The surface covered by the binder lay on a hemerythrin from Comamonadaceae and had two neighbouring parts: a helical stretch rich in polar and charged side chains, and a hydrophobic patch of leucines and phenylalanines near the C-terminus. The binder was a 63-residue minibinder with three helices. Binding was never measured, and every structure and outcome described here is a computational prediction.

Target sequence: MKLAAPLVTWQNSYALGLEEIDEQHKMLFDIMNRIWEGIVRNADATTIGSALEDLERYTVLHFTEEETFMRSIRYPNFDAHVALHRRFVQRVAEEKAKAQSGERISLELLHFLRDWLVNHILVEDKRYVTQFQTEKHHTSLLGRFFARLGKKTA

Starting binder sequence: MSDEEFLEALKREMEENPEFGEENIETIEYIMSRYEEMGDDMTPFQRALYNVLKELYEAYLNR

Predicted starting complex, target first:
Amino acid sequence: MKLAAPLVTWQNSYALGLEEIDEQHKMLFDIMNRIWEGIVRNADATTIGSALEDLERYTVLHFTEEETFMRSIRYPNFDAHVALHRRFVQRVAEEKAKAQSGERISLELLHFLRDWLVNHILVEDKRYVTQFQTEKHHTSLLGRFFARLGKKTA
Amino acid sequence: MSDEEFLEALKREMEENPEFGEENIETIEYIMSRYEEMGDDMTPFQRALYNVLKELYEAYLNR
């Protein structure tokens, strides 16, 4: 039992090198840790439901930014990646609805969502970044502009 | 690069590069569609970017 321990802690291995996207991943982790702490501390359904709503909204914001980046660089696996995003958003929406109806949200669900997100970052997001870095000489002009959304010059 | 500097650079590129719209119109349409679906949930930056892209799109249509 780790009442003081967060569900997820940022690790350098999660960094894609796209500054804005990396910041958004950190924010997603922060939101998930807030939900985790609320459940562990037996917060009421209104508090948990509000935190799940924050997760849903921020997830949509974040995935939209990733999708615009992937689209702008003409990422070959774009459709498959978007499908994964849609499934996650749908799952968060379902859990939000359950919490709003008064249903308890399990800690096992939070472990699943954390594992999904970490794996998605390490596998799927790394894949599109690797593709971009490998082929940036042939990326569209717009794609090169949007690369700046997640990255600042040193 | 600040958000404002990014948006100005994007506008300047469109004005200075005559093939910019043709090369990117499908991507511009996609982004506009996604932001339109977000509606009031857009951040101030996303809304500003949306307005720039809409301006670029309309200029492309009137070429």

In the starting design, binder helix 2 ran along the polar stretch, where its Y30, R34 and Y35 hydrogen-bonded to target E67, T64 and E65, respectively. Binder Q46, in helix 3, also bonded to E65. The target's hydrophobic patch, made up of L141, L142, F145, F146 and L149, was covered by side chains from all three binder helices. Each variant was built on the current lead, initially this design, and compared with it.

The replacement L49T, in helix 3, improved the modelled interface. Leucine had rested against target F146, and the smaller, more polar threonine kept that contact while the binder shifted on the target. Binder M1 gained a backbone hydrogen bond to target R148, and binder F6 reached target L141 and R144, although helix 2 lost some packing against target E67, S72 and L142. The benefit may have come from this repositioning more than from the threonine's own contact. L49T was carried forward.

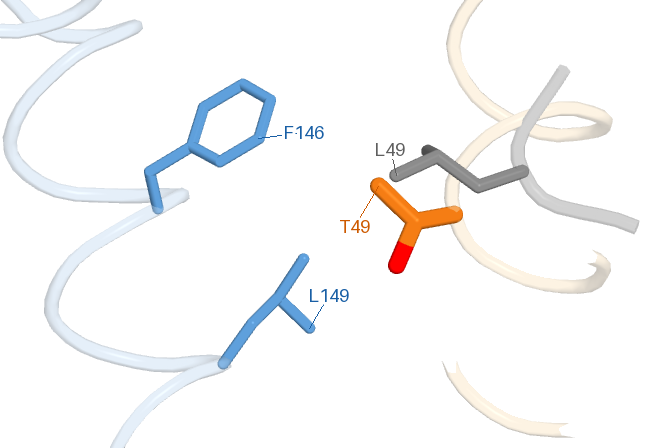
L49T beside target F146 and L149, with the old side chain in gray, the new one in orange and target residues in blue. The close-ups each come from a single predicted structure, whose polar contacts are dashed; the text goes by what most predictions agree on, which may be fewer bonds.

With Y30L and Y35I together in helix 2, predicted affinity was far lower. Binder Y30 had lain against target R71 and F78, while binder Y35 had touched target T64 and T68 and hydrogen-bonded to E65. The variant could not be placed reliably on the target. Both new side chains lack tyrosine's broad ring and hydroxyl, which probably suited this partly polar surface, but their separate effects were unresolved.

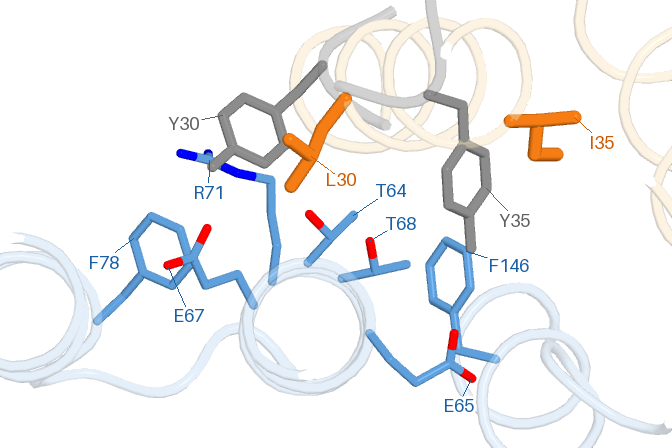
Y30L and Y35I with target T64, E65, T68, R71 and F78 among the surrounding residues.

The variant combining F20L in helix 2 with Q46E in helix 3 scored far below the current lead. Binder F20 had contacted target L141, and binder Q46 had hydrogen-bonded to target E65. No dependable binding arrangement emerged for the variant. A glutamate at position 46 would face another carboxylate, so repulsion was a plausible cause, though loss of the aromatic ring at position 20 could also have contributed.

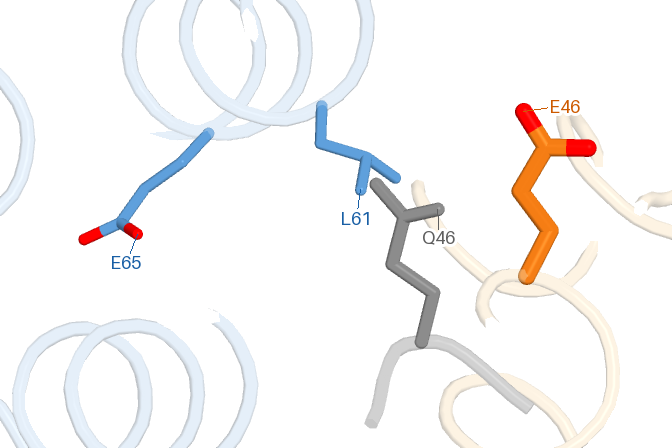
Q46E near target L61 and E65.

Computed binding went down with R34I in helix 2. The arginine had formed a salt bridge with target E67 and had both touched and hydrogen-bonded to target T64. Isoleucine offers neither a charge nor a side-chain donor, which probably accounted for the decline, but the variant's position was too uncertain for new contacts to be assigned.

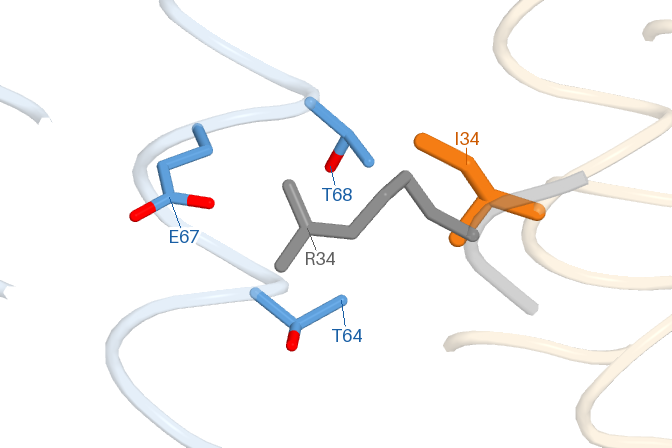
R34I facing target T64, E67 and T68.

F6D, in helix 1, left predicted affinity about the same. The phenylalanine had sat against target L141, R144, F145 and R148, whereas aspartate made only a salt bridge with R148. At this positively charged edge of the hydrophobic patch, an ion pair apparently made up for the lost packing. The replacement was not retained.

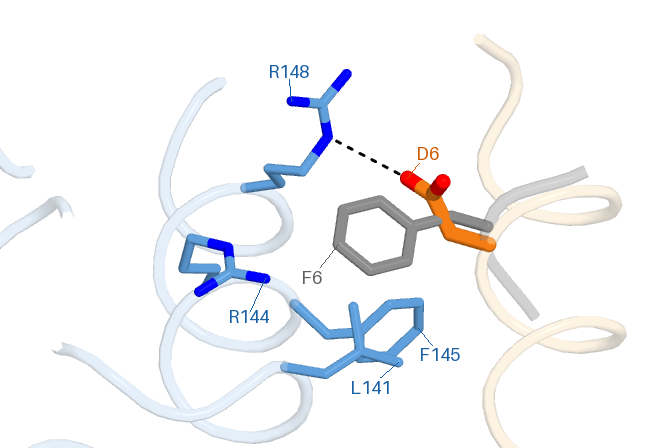
F6D with target L141, R144, F145 and R148.

A variant carrying F6E and L10Y, both in helix 1, scored roughly level with the current lead. Binder E6 paired with target R148 and still touched F145, while binder Y10 covered target L141 and F145 as leucine had. Elsewhere, binder F45 reached target G150, but binder M1 lost its bond to R148 and binder N24 left target L142. The result again suggested that position 6 could trade packing for charge pairing. Neither replacement was kept.

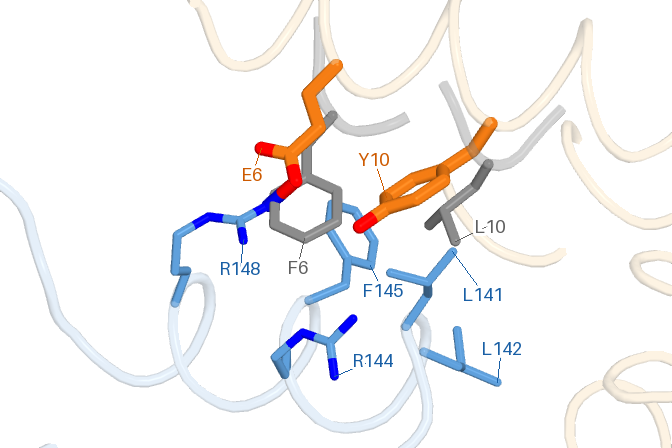
F6E and L10Y beside target L141, L142, R144, F145 and R148.

The modelled interface deteriorated when E13S in helix 1 was paired with E26N in helix 2. These glutamates had only grazed target L141 and R71, respectively, yet the variant had no well-defined position on the target. Such marginal contacts did not explain the outcome, although removing negative charge might have altered longer-range attraction or the stability of the binder's helices.

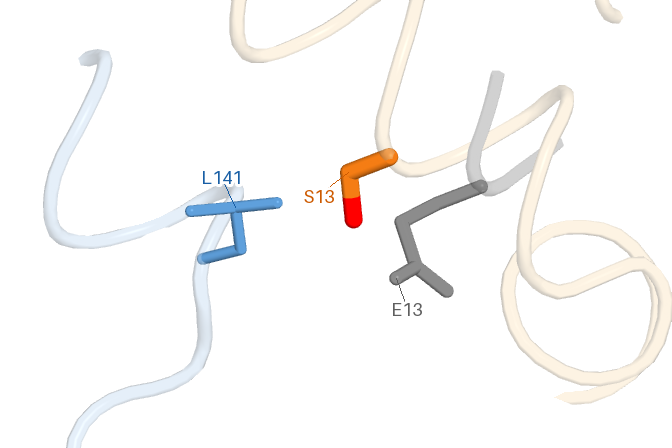
E13S near target L141, with the variant superimposed on the earlier design's pose.

Computed binding went up sharply with L53A in helix 3. Leucine had pressed against target F146, whereas alanine had no persistent contact with the target. Instead, the neighbouring binder residue V52 met F146, binder F45 reached target G150 and binder Y30 touched target T68, while binder F6 let go of target L141. Removing bulk may have allowed helix 3 to settle more favorably over the hydrophobic patch. L53A joined L49T in the current lead.

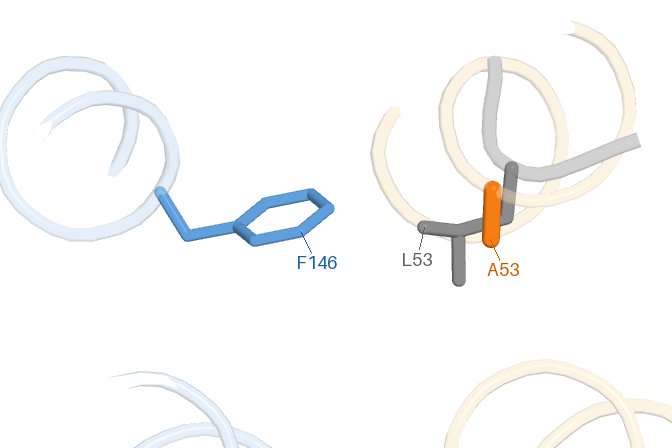
L53A next to target F146.

R34I, tested again on this new background, scored far below the current lead. Isoleucine still touched target T64, but arginine's hydrogen bond to T64, salt bridge with E67 and packing against T68 were gone. Binder M38 also lost contact with T64, and binder Q46 lost its bond to target E65. Taken together, the two tests suggested that hydrophobic contact could not stand in for a long, positively charged donor here.

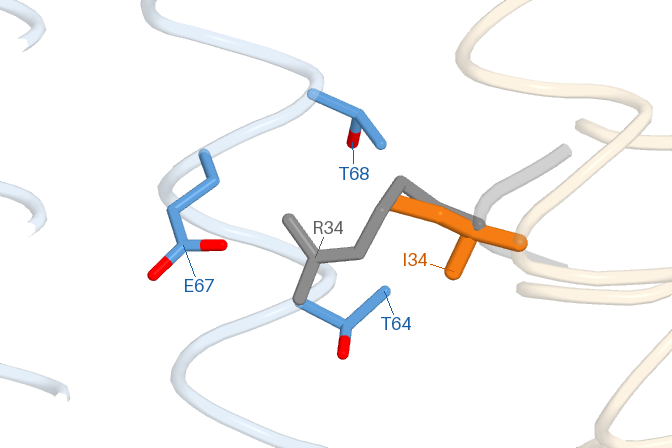
R34I with target T64, E67 and T68.

Predicted affinity was much lower with Q46E alone. Glutamine had hydrogen-bonded to target E65 and to the backbone of target L61. Glutamate remained against L61 but made neither bond, and it brought a negative charge close to E65. Binder Y30 gained a bond to target E67, while binder N24 lost one to target R74. Because glutamine and glutamate are nearly the same size, the penalty most likely arose from exchanging a hydrogen-bond donor for a repelling charge.

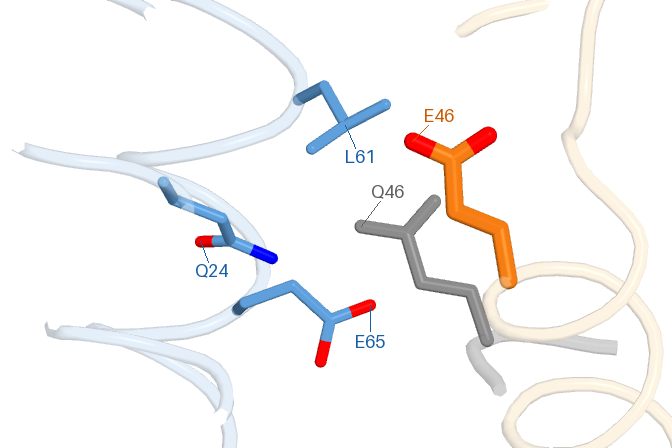
Q46E among target Q24, L61 and E65.

L10A, in helix 1, made the modelled interface deteriorate markedly. Leucine had spanned target L141 and F145, but alanine only brushed L141, and a new contact between binder F6 and L141 evidently did not compensate. In contrast to position 53, this position appeared to need a large side chain to cover the hydrophobic patch, in keeping with the earlier tolerance of tyrosine alongside F6E.

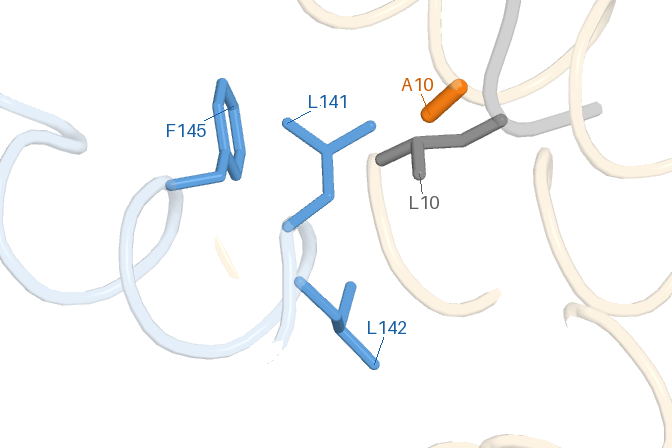
L10A opposite target L141, L142 and F145.

Combining N24D in helix 2 with D41N in the following loop lowered predicted affinity. At binder position 24, a hydrogen bond to target R74 became a salt bridge, and contact with target L142 persisted. Position 41 just skimmed target L61 before and after. Binder E23 lost its backbone bond to R74, and target L141 exchanged contact with binder F20 for contact with F6 and E13. These rearrangements may have outweighed the new ion pair, but neither replacement could be singled out.

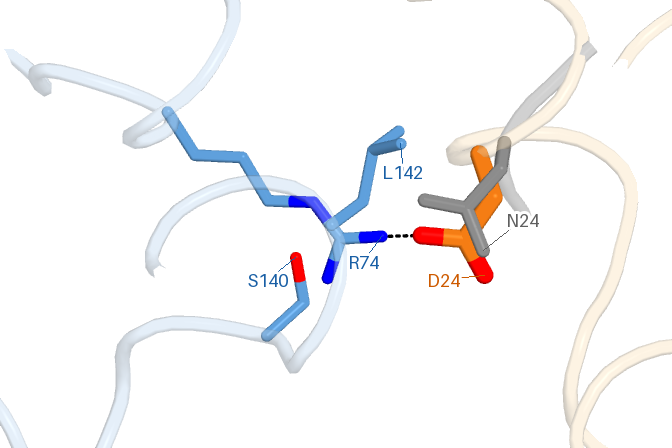
N24D beside target R74, S140 and L142.

The variant with T27L in helix 2 and Q46N in helix 3 scored above the current lead. Leucine met the same target residues as threonine, R71, S72 and L142, with a larger nonpolar surface. Asparagine gave up glutamine's contacts with target L61 and concentrated on E65, packing against it and making hydrogen bonds that included a backbone bond. Binder Y35 also gained a bond to E65 and binder D41 reached target R57, whereas the salt bridge from binder D3 to target K152 and the bond from binder N24 to target R74 disappeared. Fuller packing at position 27, a better polar network around E65, or both could have been responsible. Both replacements were carried forward.

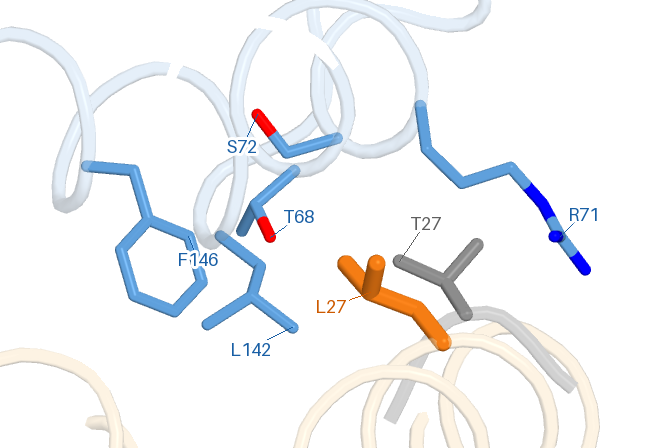
T27L with target T68, R71, S72, L142 and F146.

With N24D alone, computed binding went down steeply. Asparagine had rested on target L142, whereas aspartate lay against target S140 and L141 and bonded to the L141 backbone, this time forming no salt bridge with R74. Binder E23 again lost its backbone bond to R74, and binder L7 left target F145. A charge at the border of the hydrophobic patch seemed to disturb nearby contacts whether or not it found an ionic partner.

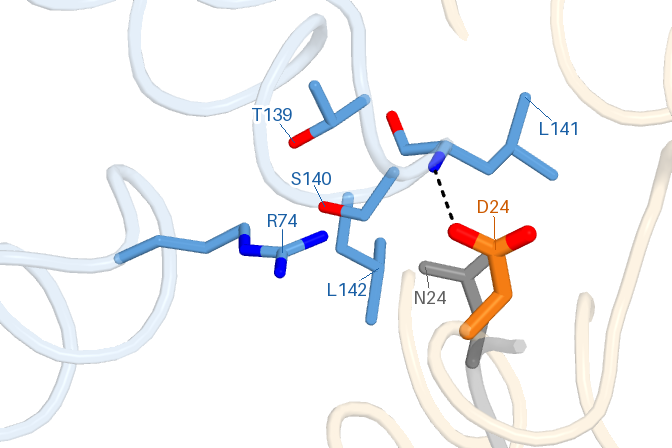
N24D near target R74, T139, S140, L141 and L142.

F6I in helix 1 and M38S in helix 2 together gave a far lower predicted affinity. Binder F6 had contacted target F145 and R148, and binder M38 had covered target L61 and T64. The prediction did not settle on a trustworthy complex. Serine is too short and polar to reproduce methionine's packing, and position 6 had tolerated other changes in an earlier lead, so M38S was a reasonable suspect, though it was not isolated.

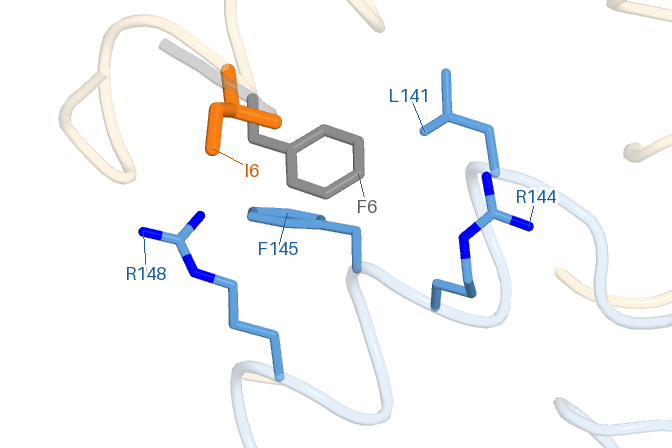
F6I beside target L141, R144, F145 and R148.

The modelled interface deteriorated greatly with the loop replacement D41N alone. Aspartate had touched target R57 and L61, whereas asparagine touched only R57, and binder N46 lost its packing against target E65. The negative charge may have helped to hold the loop near R57, but no salt bridge had been evident, and the modest contact changes only partly explained so large an effect.

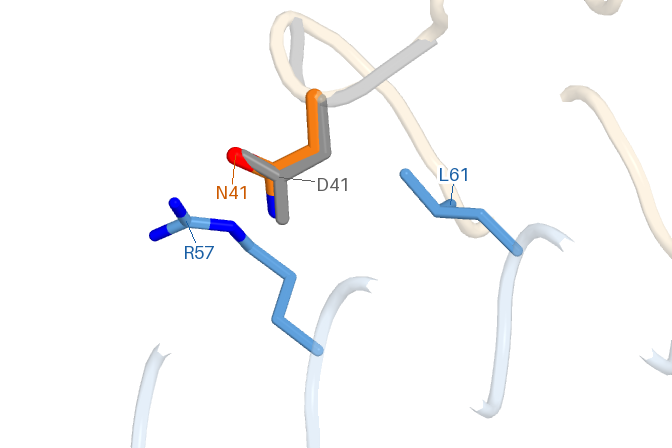
D41N next to target R57 and L61.

N24D and M38S, combined in helix 2, scored far below the current lead. The original side chains had supported opposite ends of the helix, N24 against target L142 and M38 against target L61 and T64. The variant's placement was too doubtful to interpret. Since N24D had been strongly unfavorable by itself, this result said little about the separate cost of M38S.

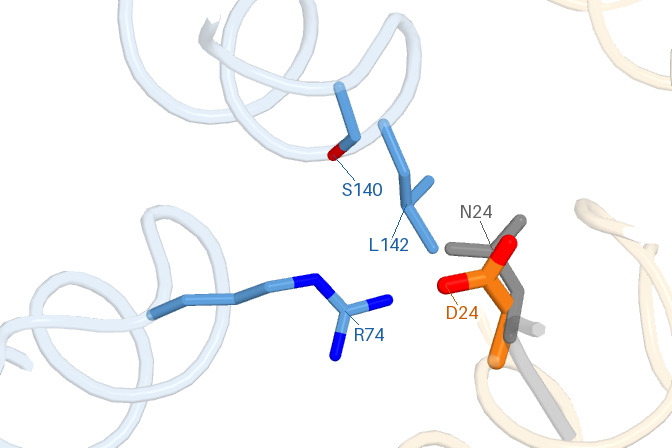
N24D near target R74, S140 and L142, with the variant overlaid on the earlier design's pose.

Predicted affinity was much lower after E26I in helix 2. Glutamate had made only glancing contact with target R71, and isoleucine had no consistent target partner. Farther away, binder N46 lost its backbone bond to target E65, and binder R34 was no longer close to the like-charged target R86. The local contacts did not account for the outcome. As with the earlier variant containing E26N, loss of an exposed, helix-favoring acid near R71 may have mattered.

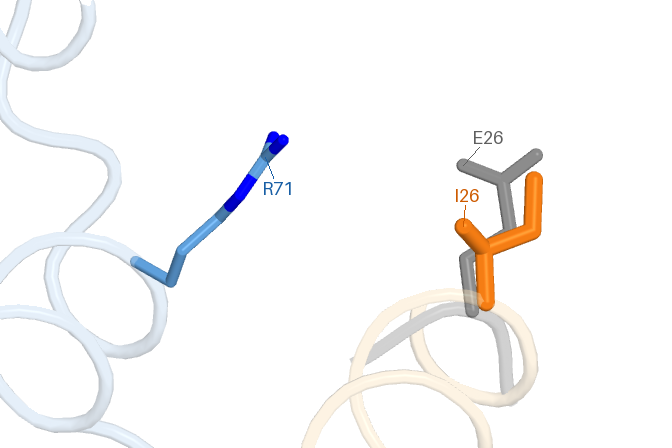
E26I beside target R71.

Computed binding went down substantially with M14L in helix 1. Neither methionine nor leucine held a lasting contact with the target, yet the interface rearranged. Binder F6, N24 and L56 gained contacts with target L141, S140 and F146, respectively. Meanwhile, binder E23 lost its backbone bond to target R74, and target E65 lost both packing from binder N46 and a hydrogen bond from binder T49. The effect was presumably indirect, perhaps arising because branched leucine changed how the binder's helices fitted together.

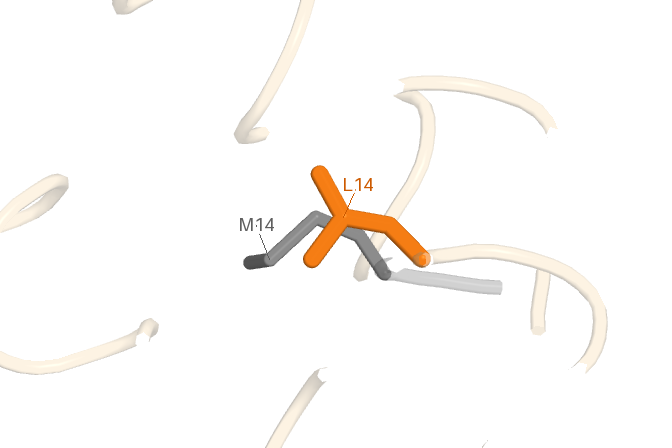
M14L in the binder, with no target residue close enough to be drawn.

The best design overall carried T27L, Q46N, L49T and L53A. It scored far above the starting design, and its interface was predicted with confidence.

Final binder sequence: MSDEEFLEALKREMEENPEFGEENIELIEYIMSRYEEMGDDMTPFNRATYNVAKELYEAYLNR

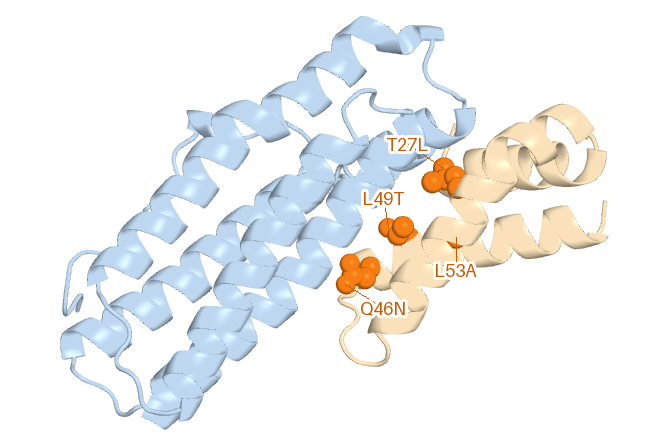
The whole final complex, with the target in pale blue, the binder in pale orange and the side chains that differ from the start as orange spheres.

On the target's polar stretch, the predictions favored hydrogen-bond donors facing the acidic residues. Binder R34 engaged target T64 and E67, while binder Y35, N46 and T49 converged on target E65, with a neutral amide preferred to an acid at position 46. Packing flanked this network, from binder L27 and Y30 against target R71 and from binder M38 and D41 against target L61, although positions 27, 30, 35 and 38 were changed only in pairs. On the hydrophobic patch, the predictions favored a large side chain at binder position 10 over target L141 and F145, but smaller ones at positions 49 and 53, leaving binder I31 and V52 to cover target F146. Position 6 accepted either phenylalanine or an acid able to pair with target R148.

The changes to avoid, according to the predictions, were an acid at binder position 24 or 46, a hydrophobic substitute for R34 and truncation of L10. They also favored keeping binder M14, E26 and D41, where single replacements sharply lowered predicted affinity despite limited or no direct contact with the target.